Interviewer: The target is a DUF411 domain-containing protein from an unclassified Sulfuricurvum: MKKTLLLLSMLSLADAEDLKMQIYKPVTSSCPASWVSDVELTIAKPEITSLTDVKSLKSSIGIPRELYSCNTSILGDYVFEGNVPPAAIKKFMNEKPAGAIGLSLPASQNDEAVKKVYIMYGDKTYKLYGTY

The starting binder is an antibody Fv: VH: QVQLVQSGAEVKKPGASVKVSCKASGYYFTRFYMHWVRQAPGQGLEWMGYINPSDGDTKYAQNFQDRVTMTRDTSISTAYMELSRLRSDDTAVYYCARTWLNDPFPLSFVYWGQGTTVTVSS VL: DIVMSQSPSSLSASVGDRVTITCKSSQSILESDLGVYLLAWYQQKPGKSPKLLIYWAYIRASGVPDRFSGSGSGTDFTLTISSLQPEDFATYYCQQAVSGVTFGQGTKLEIK

A model of the two together, with the target as the first chain:
């Protein structure tokens, strides 16, 4: 019953069809298959849409330029910039920190062995959220 | 859960004003623009304008420019739409609606209030 | 103002039918910076608020069943319901957001 209830709760959360991860990417690039697969397995159903100019979208959302990455994803009211580790996404979505708009794994982190993830706020400030 | 809860039905005479409220909950109120849309009986949807709750900036549809005022009170997460010099053809259901992006022309209304019926009759 | 013209004004169909509703804009509704058409589709049931089905012409909103799809380009757009269900009885509206916001006049879908 406990495992069945957890499964129903997780299926209800994932099957709470109000939450899919909408992923926007430039027409000239692709999302890493492993990250998309991990999102699907642990976060939400991913849907990928290519845009001609994602920079206008990032500016509209209020992502600081120094935190830009390739793809920009929306889950509920929150933005996840770049291939943010699913563990960080889950922690953030459980906490929902006051004033936060989401997380970024900036493009500058792509080649790092230890990745720095930043939390972004509605006043356009940001700080280190964690390392992964 | 995002909720937009509107004030109750109003009956007004021609020439009066009406002020409809929309209380937001379940999200950071100042992050997203609030839009207003009305629907006359048996008719389609008509966009009236928006307010940016963070600074109070507004944009109104041309047809309402002279008669509509949109305001907000961030301390209670509430937006307001006031329509003055009411006419019988202002009889409608008035909705507040929120987008999923904080852009002055966000492009689809994901969350809607339950609607406020305003009846203007002699 | 950009005029949004829907057709048909009403239709009746049976459960399981494929239904198409069209929407035509009086001018291009392409948002050139994003490279998307700023067109949305809404479902509205009697006495209820509208519900977003499709945005940017093609993208299904969260929680919208797979049987709903959007298509089109330029000035001509289509909402398709691939296998009509009893709960799909409603009025459907298209909407542009390139220049202000305007809605189509609606298409009433009645289930036979």
């Amino acid at each position: 019953m406990k495992k069945t209830l957890l499964l129903l709760s997780m299926l209800s959360l994932a099957d709470a069809e109000d939450l899919k991860m909408q992923i926007y990417k430039p027409v000239t690039s692709s999302c890493p298959a492993s990250w998309v697969s991990d999102v699907e397995l642990t976060i939400a159903k991913p849907e990928i849409t290519s845009l001609t100019d994602v920079k206008s979208l990032k500016s509209s959302i209020g992502i600081p330029r120094e935190l830009y990455s390739c793809n920009t994803s929306i889950l509920g009211d929150y933005v996840f910039e770049g291939n943010v580790p699913p563990a960080a996404i889950k922690k953030f979505m459980n906490e929902k920190p006051a004033g936060a708009i989401g997380l970024s794994l900036p493009a500058s982190q792509n080649d790092e062995a230890v990745k720095k993830v930043y939390i972004m706020y509605g006043d356009k400030t940001y700080k280190l959220y964690g390392t992964y | 859960q995002v909720q937009l809860v509107q004030s109750g039905a109003e009956v007004k005479k021609p020439g009066a004003s009406v002020k409809v409220s929309c209380k937001a909950s379940g999200y950071y109120f100042t992050r997203f623009y609030m839009h207003w849309v009305r629907q006359a009986p048996g008719q389609g949807l008509e966009w009236m304008g928006y307010i940016n709750p963070s600074d109070g900036d507004t944009k109104y549809a041309q047809n309402f420019q002279d008669r509509v005022t949109m305001t907000r009170d961030t301390s209670i997460s509430t937006a307001y739409m006031e329509l003055s010099r009411l006419r019988s053809d202002d009889t409608a259901v008035y909705y507040c609606a929120r987008t999923w992006l904080n852009d002055p022309f966000p492009l689809s209304f994901v969350y809607w209030g339950q609607g406020t019926t305003v009846t203007v009759s002699s | 103002d950009i005029v949004m013209s829907q057709s048909p004004s009403s239709l009746s169909a049976s459960v399981g039918d494929r239904v198409t509703i069209t929407c035509k804009s009086s001018q291009s509704i392409l948002e050139s910076d994003l490279g998307v058409y700023l067109l949305a589709w809404y479902q509205q049931k009697p006495g209820k608020s509208p519900k977003l089905l499709i945005y940017w012409a093609y993208i299904r909103a969260s929680g919208v069943p797979d049987r709903f799809s959007g298509s089109g380009s330029g000035t001509d757009f289509t909402l398709t319901i691939s296998s009509l269900q009893p709960e799909d009885f409603a009025t459907y509206y298209c909407q542009q957001a390139v220049s202000g916001v305007t809605f189509g006049q609606g298409t009433k879908l009645e289930i036979k």

Where do they meet?

Designer: On a surface of target helices, strands and loops. The complexes are modelled, so every contact and outcome is a prediction, not a measurement. Numbering is sequential along each chain.

Heavy-chain R31, F32 and R98 gather around target D77, while heavy-chain W100 and L101 meet target I74 and I61. The light chain lays CDR-L2 across strand residues including target K20, Y24 and L51, and light-chain L34 forms a backbone hydrogen bond with target T52.

Interviewer: What does light-chain R60H do in the first round?

Designer: It is predicted to weaken binding. This CDR-L2 arginine forms a salt bridge with target E47, and its backbone hydrogen-bonds to target K20. Histidine, shorter and mostly uncharged, only grazes target Q22 and E47. New contacts elsewhere, including a salt bridge from light-chain D66 to target K20, apparently do not compensate.

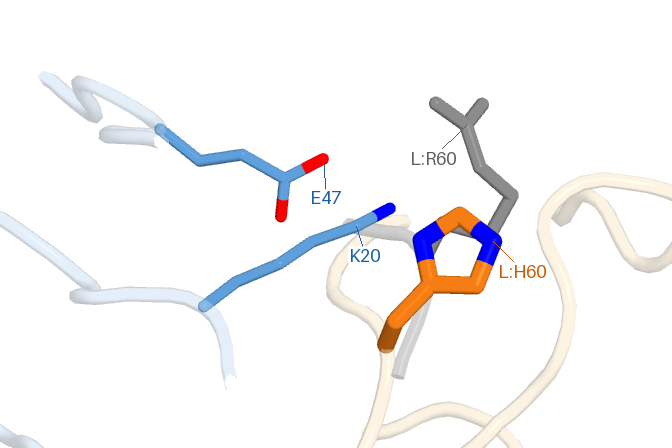
Light-chain R60H beside target K20 and E47, with the old side chain gray, the new one orange and target residues blue. Only one of the repeated predictions is pictured each time, with dashes for its possible hydrogen bonds; the discussion ignores those that don't recur across predictions.

Interviewer: And heavy-chain Y28N?

Designer: Predicted binding is reduced. The CDR-H1 tyrosine rests against target G99, whereas asparagine finds no lasting contact. A broad ring probably covers the backbone at a glycine better than a small amide can.

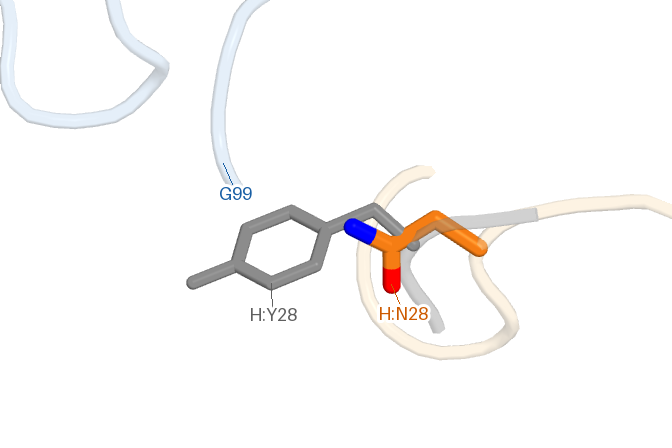
Heavy-chain Y28N beside target G99.

Interviewer: What about heavy-chain N102G with D103E?

Designer: Predicted binding is essentially unchanged, so the parent sequence stays. In CDR-H3, N102 skims target S60 and I61, and D103 skims S60. Their replacements both just brush S60, so little contact is at stake.

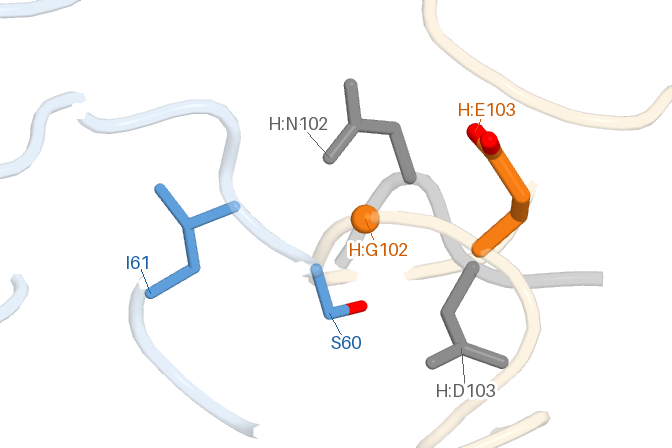
Heavy-chain N102G and D103E near target S60 and I61.

Interviewer: How do light-chain W56V and A61Q fare together?

Designer: The modelled interaction gets weaker. The CDR-L2 tryptophan lies against target Y24 and L51, and the alanine lightly touches target K20. Neither replacement holds a contact, and light-chain Y55 loses its hydrogen bond to target Y24. Losing the large aromatic surface is the likely cause, though the substitutions are not separated.

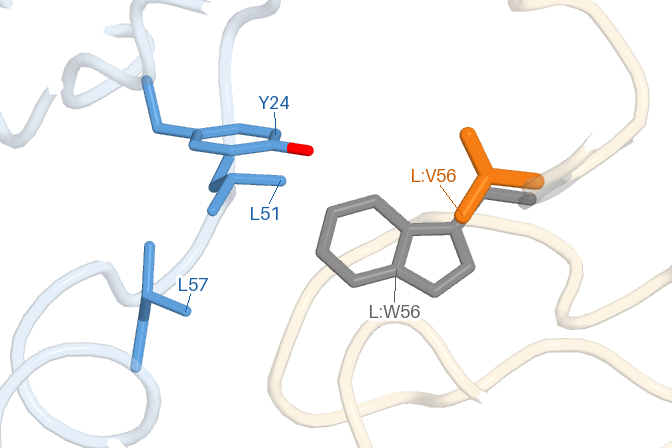
Light-chain W56V with target Y24, L51 and L57.

Interviewer: What happens with light-chain S62F?

Designer: It is expected to hurt. This CDR-L2 serine hydrogen-bonds to the backbone of target D18 and K20. Phenylalanine has no hydroxyl and instead leans on target L19, L75 and G76. The heavy chain gains contacts with target G122 and S60, but its R98 loses the salt bridge to target D77. The bulky ring may shift the whole fit.

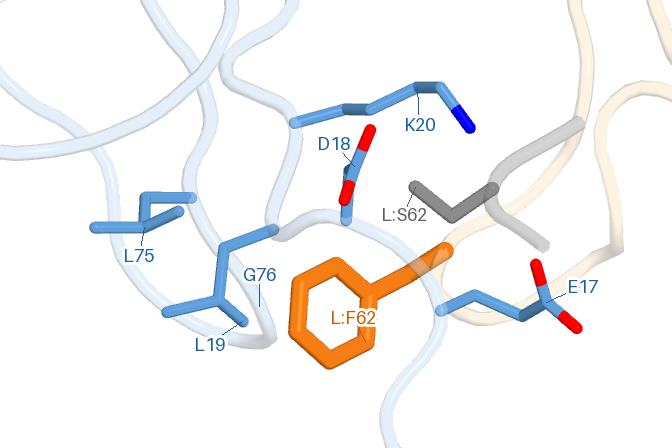
Light-chain S62F among target D18, K20, L19, L75 and G76.

Interviewer: And heavy-chain Y28F with light-chain I59L?

Designer: The modelled interaction stays about the same, and neither is kept. The heavy-chain ring moves from target G99 to A98, while leucine sits on target T49 as isoleucine does. Both positions seem to tolerate similar chemistry.

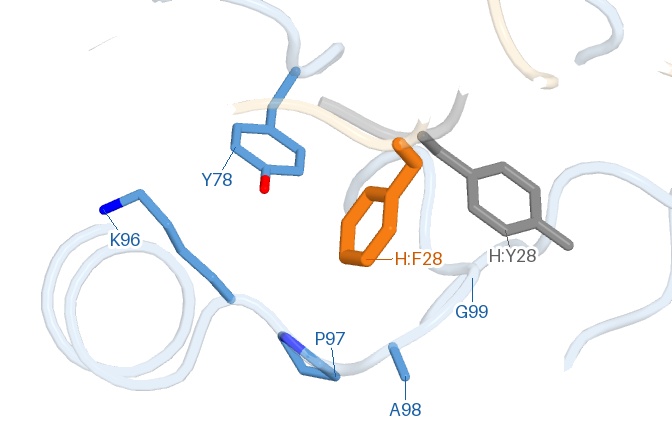
Heavy-chain Y28F near target A98 and G99.

Interviewer: What about heavy-chain Y27F with light-chain D33L?

Designer: The pair is predicted to weaken binding. Before and after, the CDR-H1 residue only brushes target D77, and the CDR-L1 residue only brushes target D53 and S56. The contacts do not explain the decline.

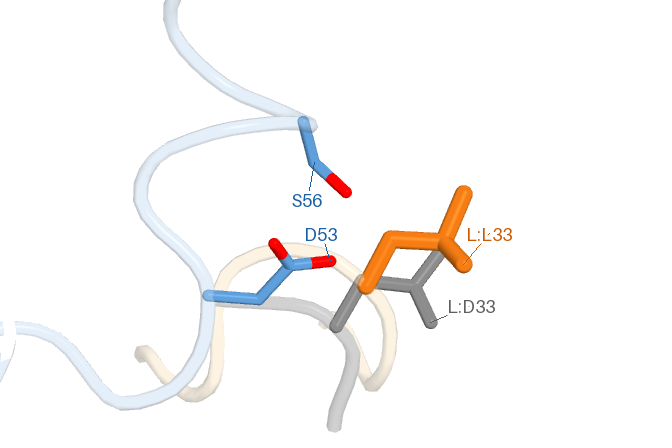
Light-chain D33L beside target D53 and S56.

Interviewer: What does heavy-chain W100L do?

Designer: It is predicted to strengthen binding, and it enters the parent sequence. The CDR-H3 tryptophan presses on target I74, while leucine has no stable target contact, so contacts alone do not account for the gain. Perhaps the smaller side chain lets the loop settle more comfortably.

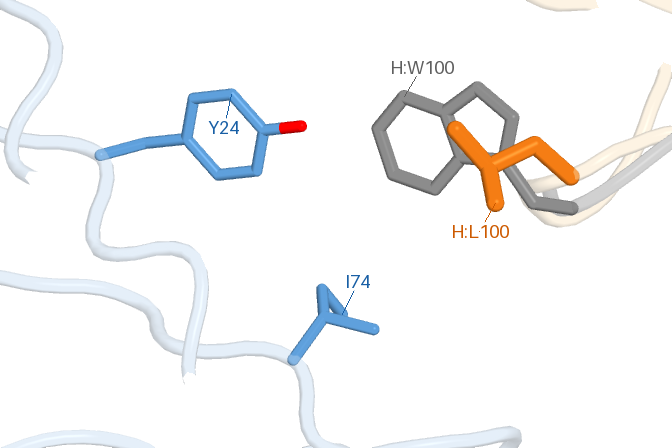
Heavy-chain W100L with target Y24 and I74.

Interviewer: And heavy-chain N102G with F105L?

Designer: Predicted binding is improved, and both join W100L in the parent sequence. Local contact actually thins: glycine only grazes target S60, and where phenylalanine rests on S60, leucine merely skims it and S56.

Elsewhere, heavy-chain Y28 gains packing against target G122 and D123, and heavy-chain R31 moves its hydrogen bond from the backbone of target D77 to that of I61. Some packing on target D77 and L57 is lost. A slimmer, more flexible CDR-H3 may let the heavy chain reseat, but neither substitution can take the credit alone.

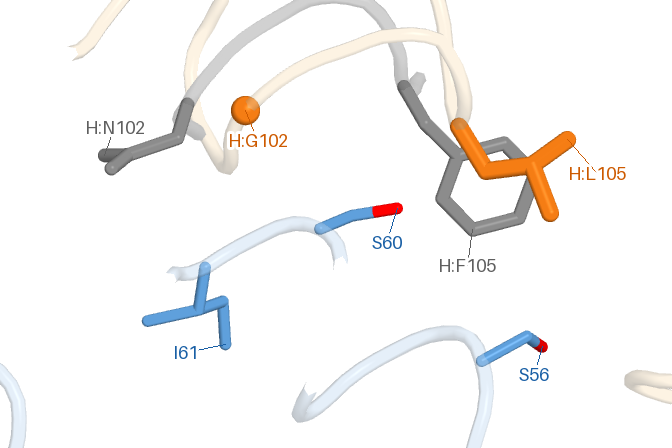
Heavy-chain N102G and F105L near target S56, S60 and I61.

Interviewer: How does heavy-chain D55S fare?

Designer: It makes no appreciable difference to predicted binding and is not kept. Neither side chain at this CDR-H2 position stays in touch with the target, which probably explains why the charge matters little.

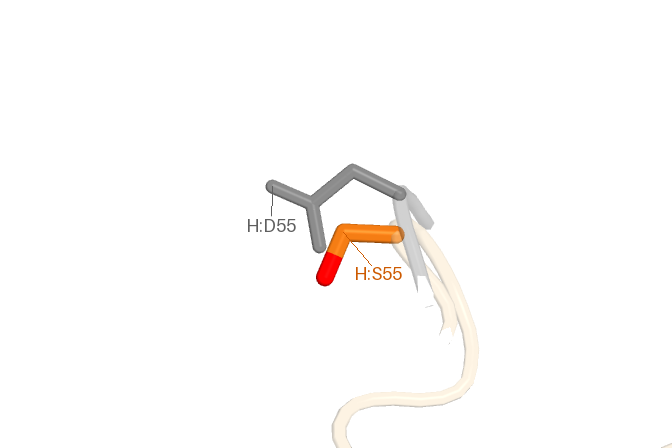
Heavy-chain D55S, with no target residue close enough to draw.

Interviewer: What does light-chain R60H do in this parent sequence?

Designer: The modelled interaction again gets weaker. Here arginine has the backbone hydrogen bond to target K20 without the E47 salt bridge, and histidine keeps no steady contact. That suggests arginine offers more than a charge pair, perhaps helping to position CDR-L2.

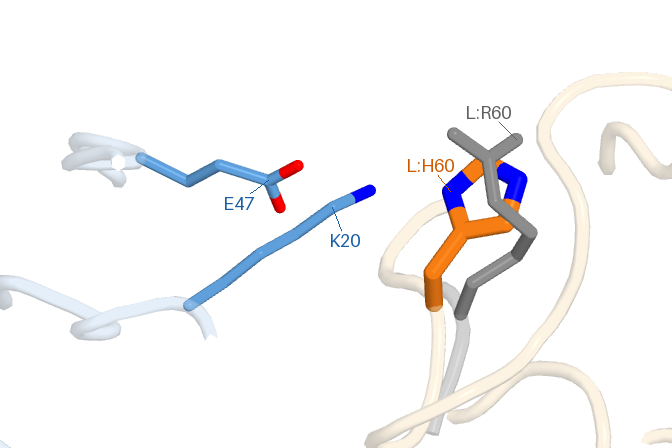
Light-chain R60H with target K20 and E47.

Interviewer: And heavy-chain L101P?

Designer: Predicted binding holds about level, so leucine stays. It nestles against target Y24, L57 and I74, while proline meets I74 and D77. Heavy-chain R31 switches back to the target D77 backbone, and heavy-chain Y28 leaves target D123. Either nonpolar residue seems to serve at this CDR-H3 position.

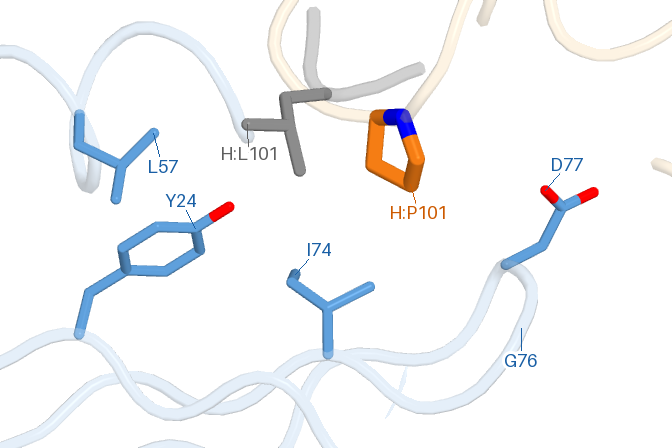
Heavy-chain L101P among target Y24, L57, I74 and D77.

Interviewer: What about heavy-chain L105F with light-chain E31Y?

Designer: Together they are expected to hurt. The restored phenylalanine only grazes target S60, where leucine grazes S56 too. Neither residue at the CDR-L1 position holds a target contact, but nearby light-chain D33 loses its backbone hydrogen bond to target D53. Added CDR-H3 bulk or a disturbed CDR-L1 could be responsible.

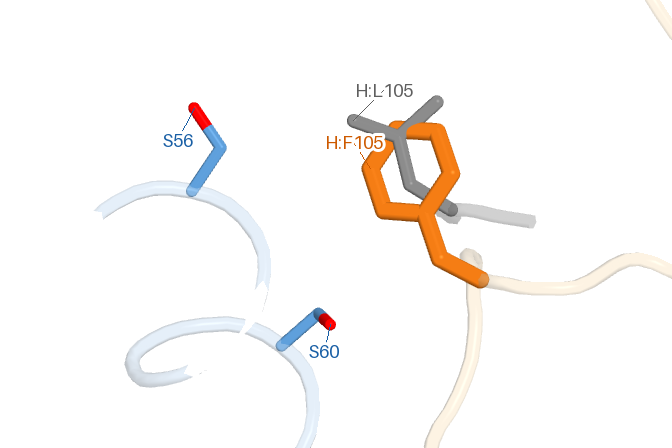
Heavy-chain L105F beside target S56 and S60.

Interviewer: How does a round with heavy-chain D103E and light-chain R60H go?

Designer: Predicted binding is reduced. The glutamate's backbone hydrogen-bonds to target S60, which aspartate hardly reaches. However, histidine again gives up the bond to target K20, and heavy-chain L101 comes off target Y24. Given its earlier showings alone, R60H is the likelier cause.

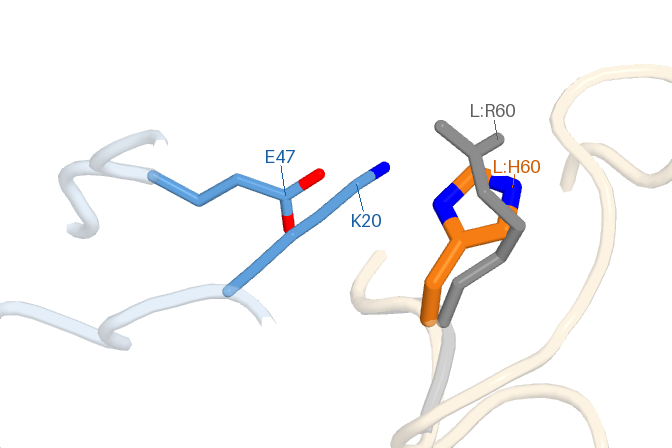
Light-chain R60H near target K20 and E47.

Interviewer: And heavy-chain R31L?

Designer: The modelled interaction gets much weaker. Leucine preserves the packing against target I101, but its side chain cannot hydrogen-bond to the target I61 backbone. Heavy-chain Y28 also loses target D123, and heavy-chain L101 loses target Y24. Arginine's long stem and polar tip seem to anchor CDR-H1 and support the surrounding contacts.

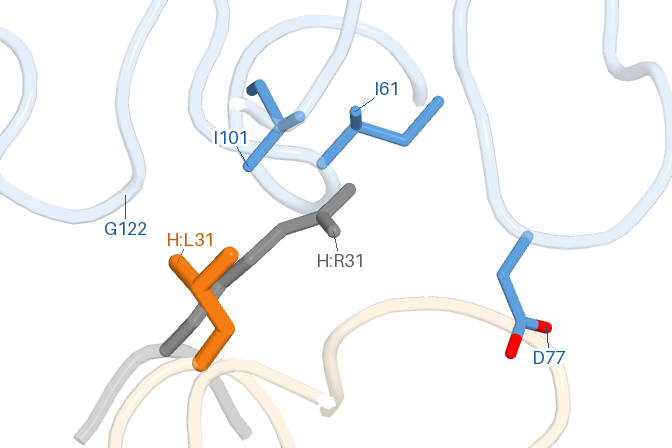
Heavy-chain R31L with target I61, D77, I101 and G122.

Interviewer: Which design comes out best overall?

Designer: The one carrying heavy-chain W100L, N102G and F105L. Its predicted binding is improved over the start, with moderate confidence in the modelled interface. Its sequence is: VH: QVQLVQSGAEVKKPGASVKVSCKASGYYFTRFYMHWVRQAPGQGLEWMGYINPSDGDTKYAQNFQDRVTMTRDTSISTAYMELSRLRSDDTAVYYCARTLLGDPLPLSFVYWGQGTTVTVSS VL: DIVMSQSPSSLSASVGDRVTITCKSSQSILESDLGVYLLAWYQQKPGKSPKLLIYWAYIRASGVPDRFSGSGSGTDFTLTISSLQPEDFATYYCQQAVSGVTFGQGTKLEIK

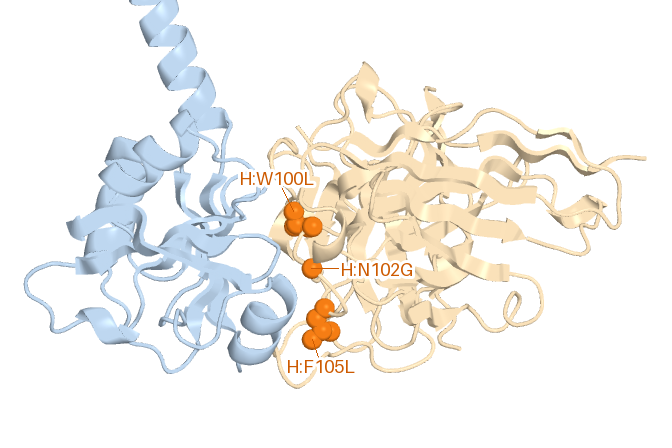
The whole final complex, with the target pale blue, the binder pale orange and side chains that differ from the start as orange spheres.

Interviewer: So what does this target want from a binder?

Designer: On the heavy chain, the predictions favor arginine at 31 to combine packing with a hydrogen bond to the target backbone, an aromatic ring at 28, and a nonpolar residue at 101 against target I74. Heavy-chain R98 and Y111 supply polar partners for target D77, though neither is varied. Less bulk is favored in CDR-H3, with leucine at 100 and the pairing of glycine at 102 with leucine at 105.

On the light chain, they favor arginine at 60 and a small hydrogen-bonding serine at 62, both near target K20. An aliphatic residue suits 59, and tryptophan probably belongs at 56, over target Y24 and L51. Light-chain D33 and L34 add backbone bonds to target D53 and T52.

The substitutions to avoid are those expected to strip away these contacts: heavy-chain R31L above all, then heavy-chain Y28N and light-chain R60H, S62F and probably W56V.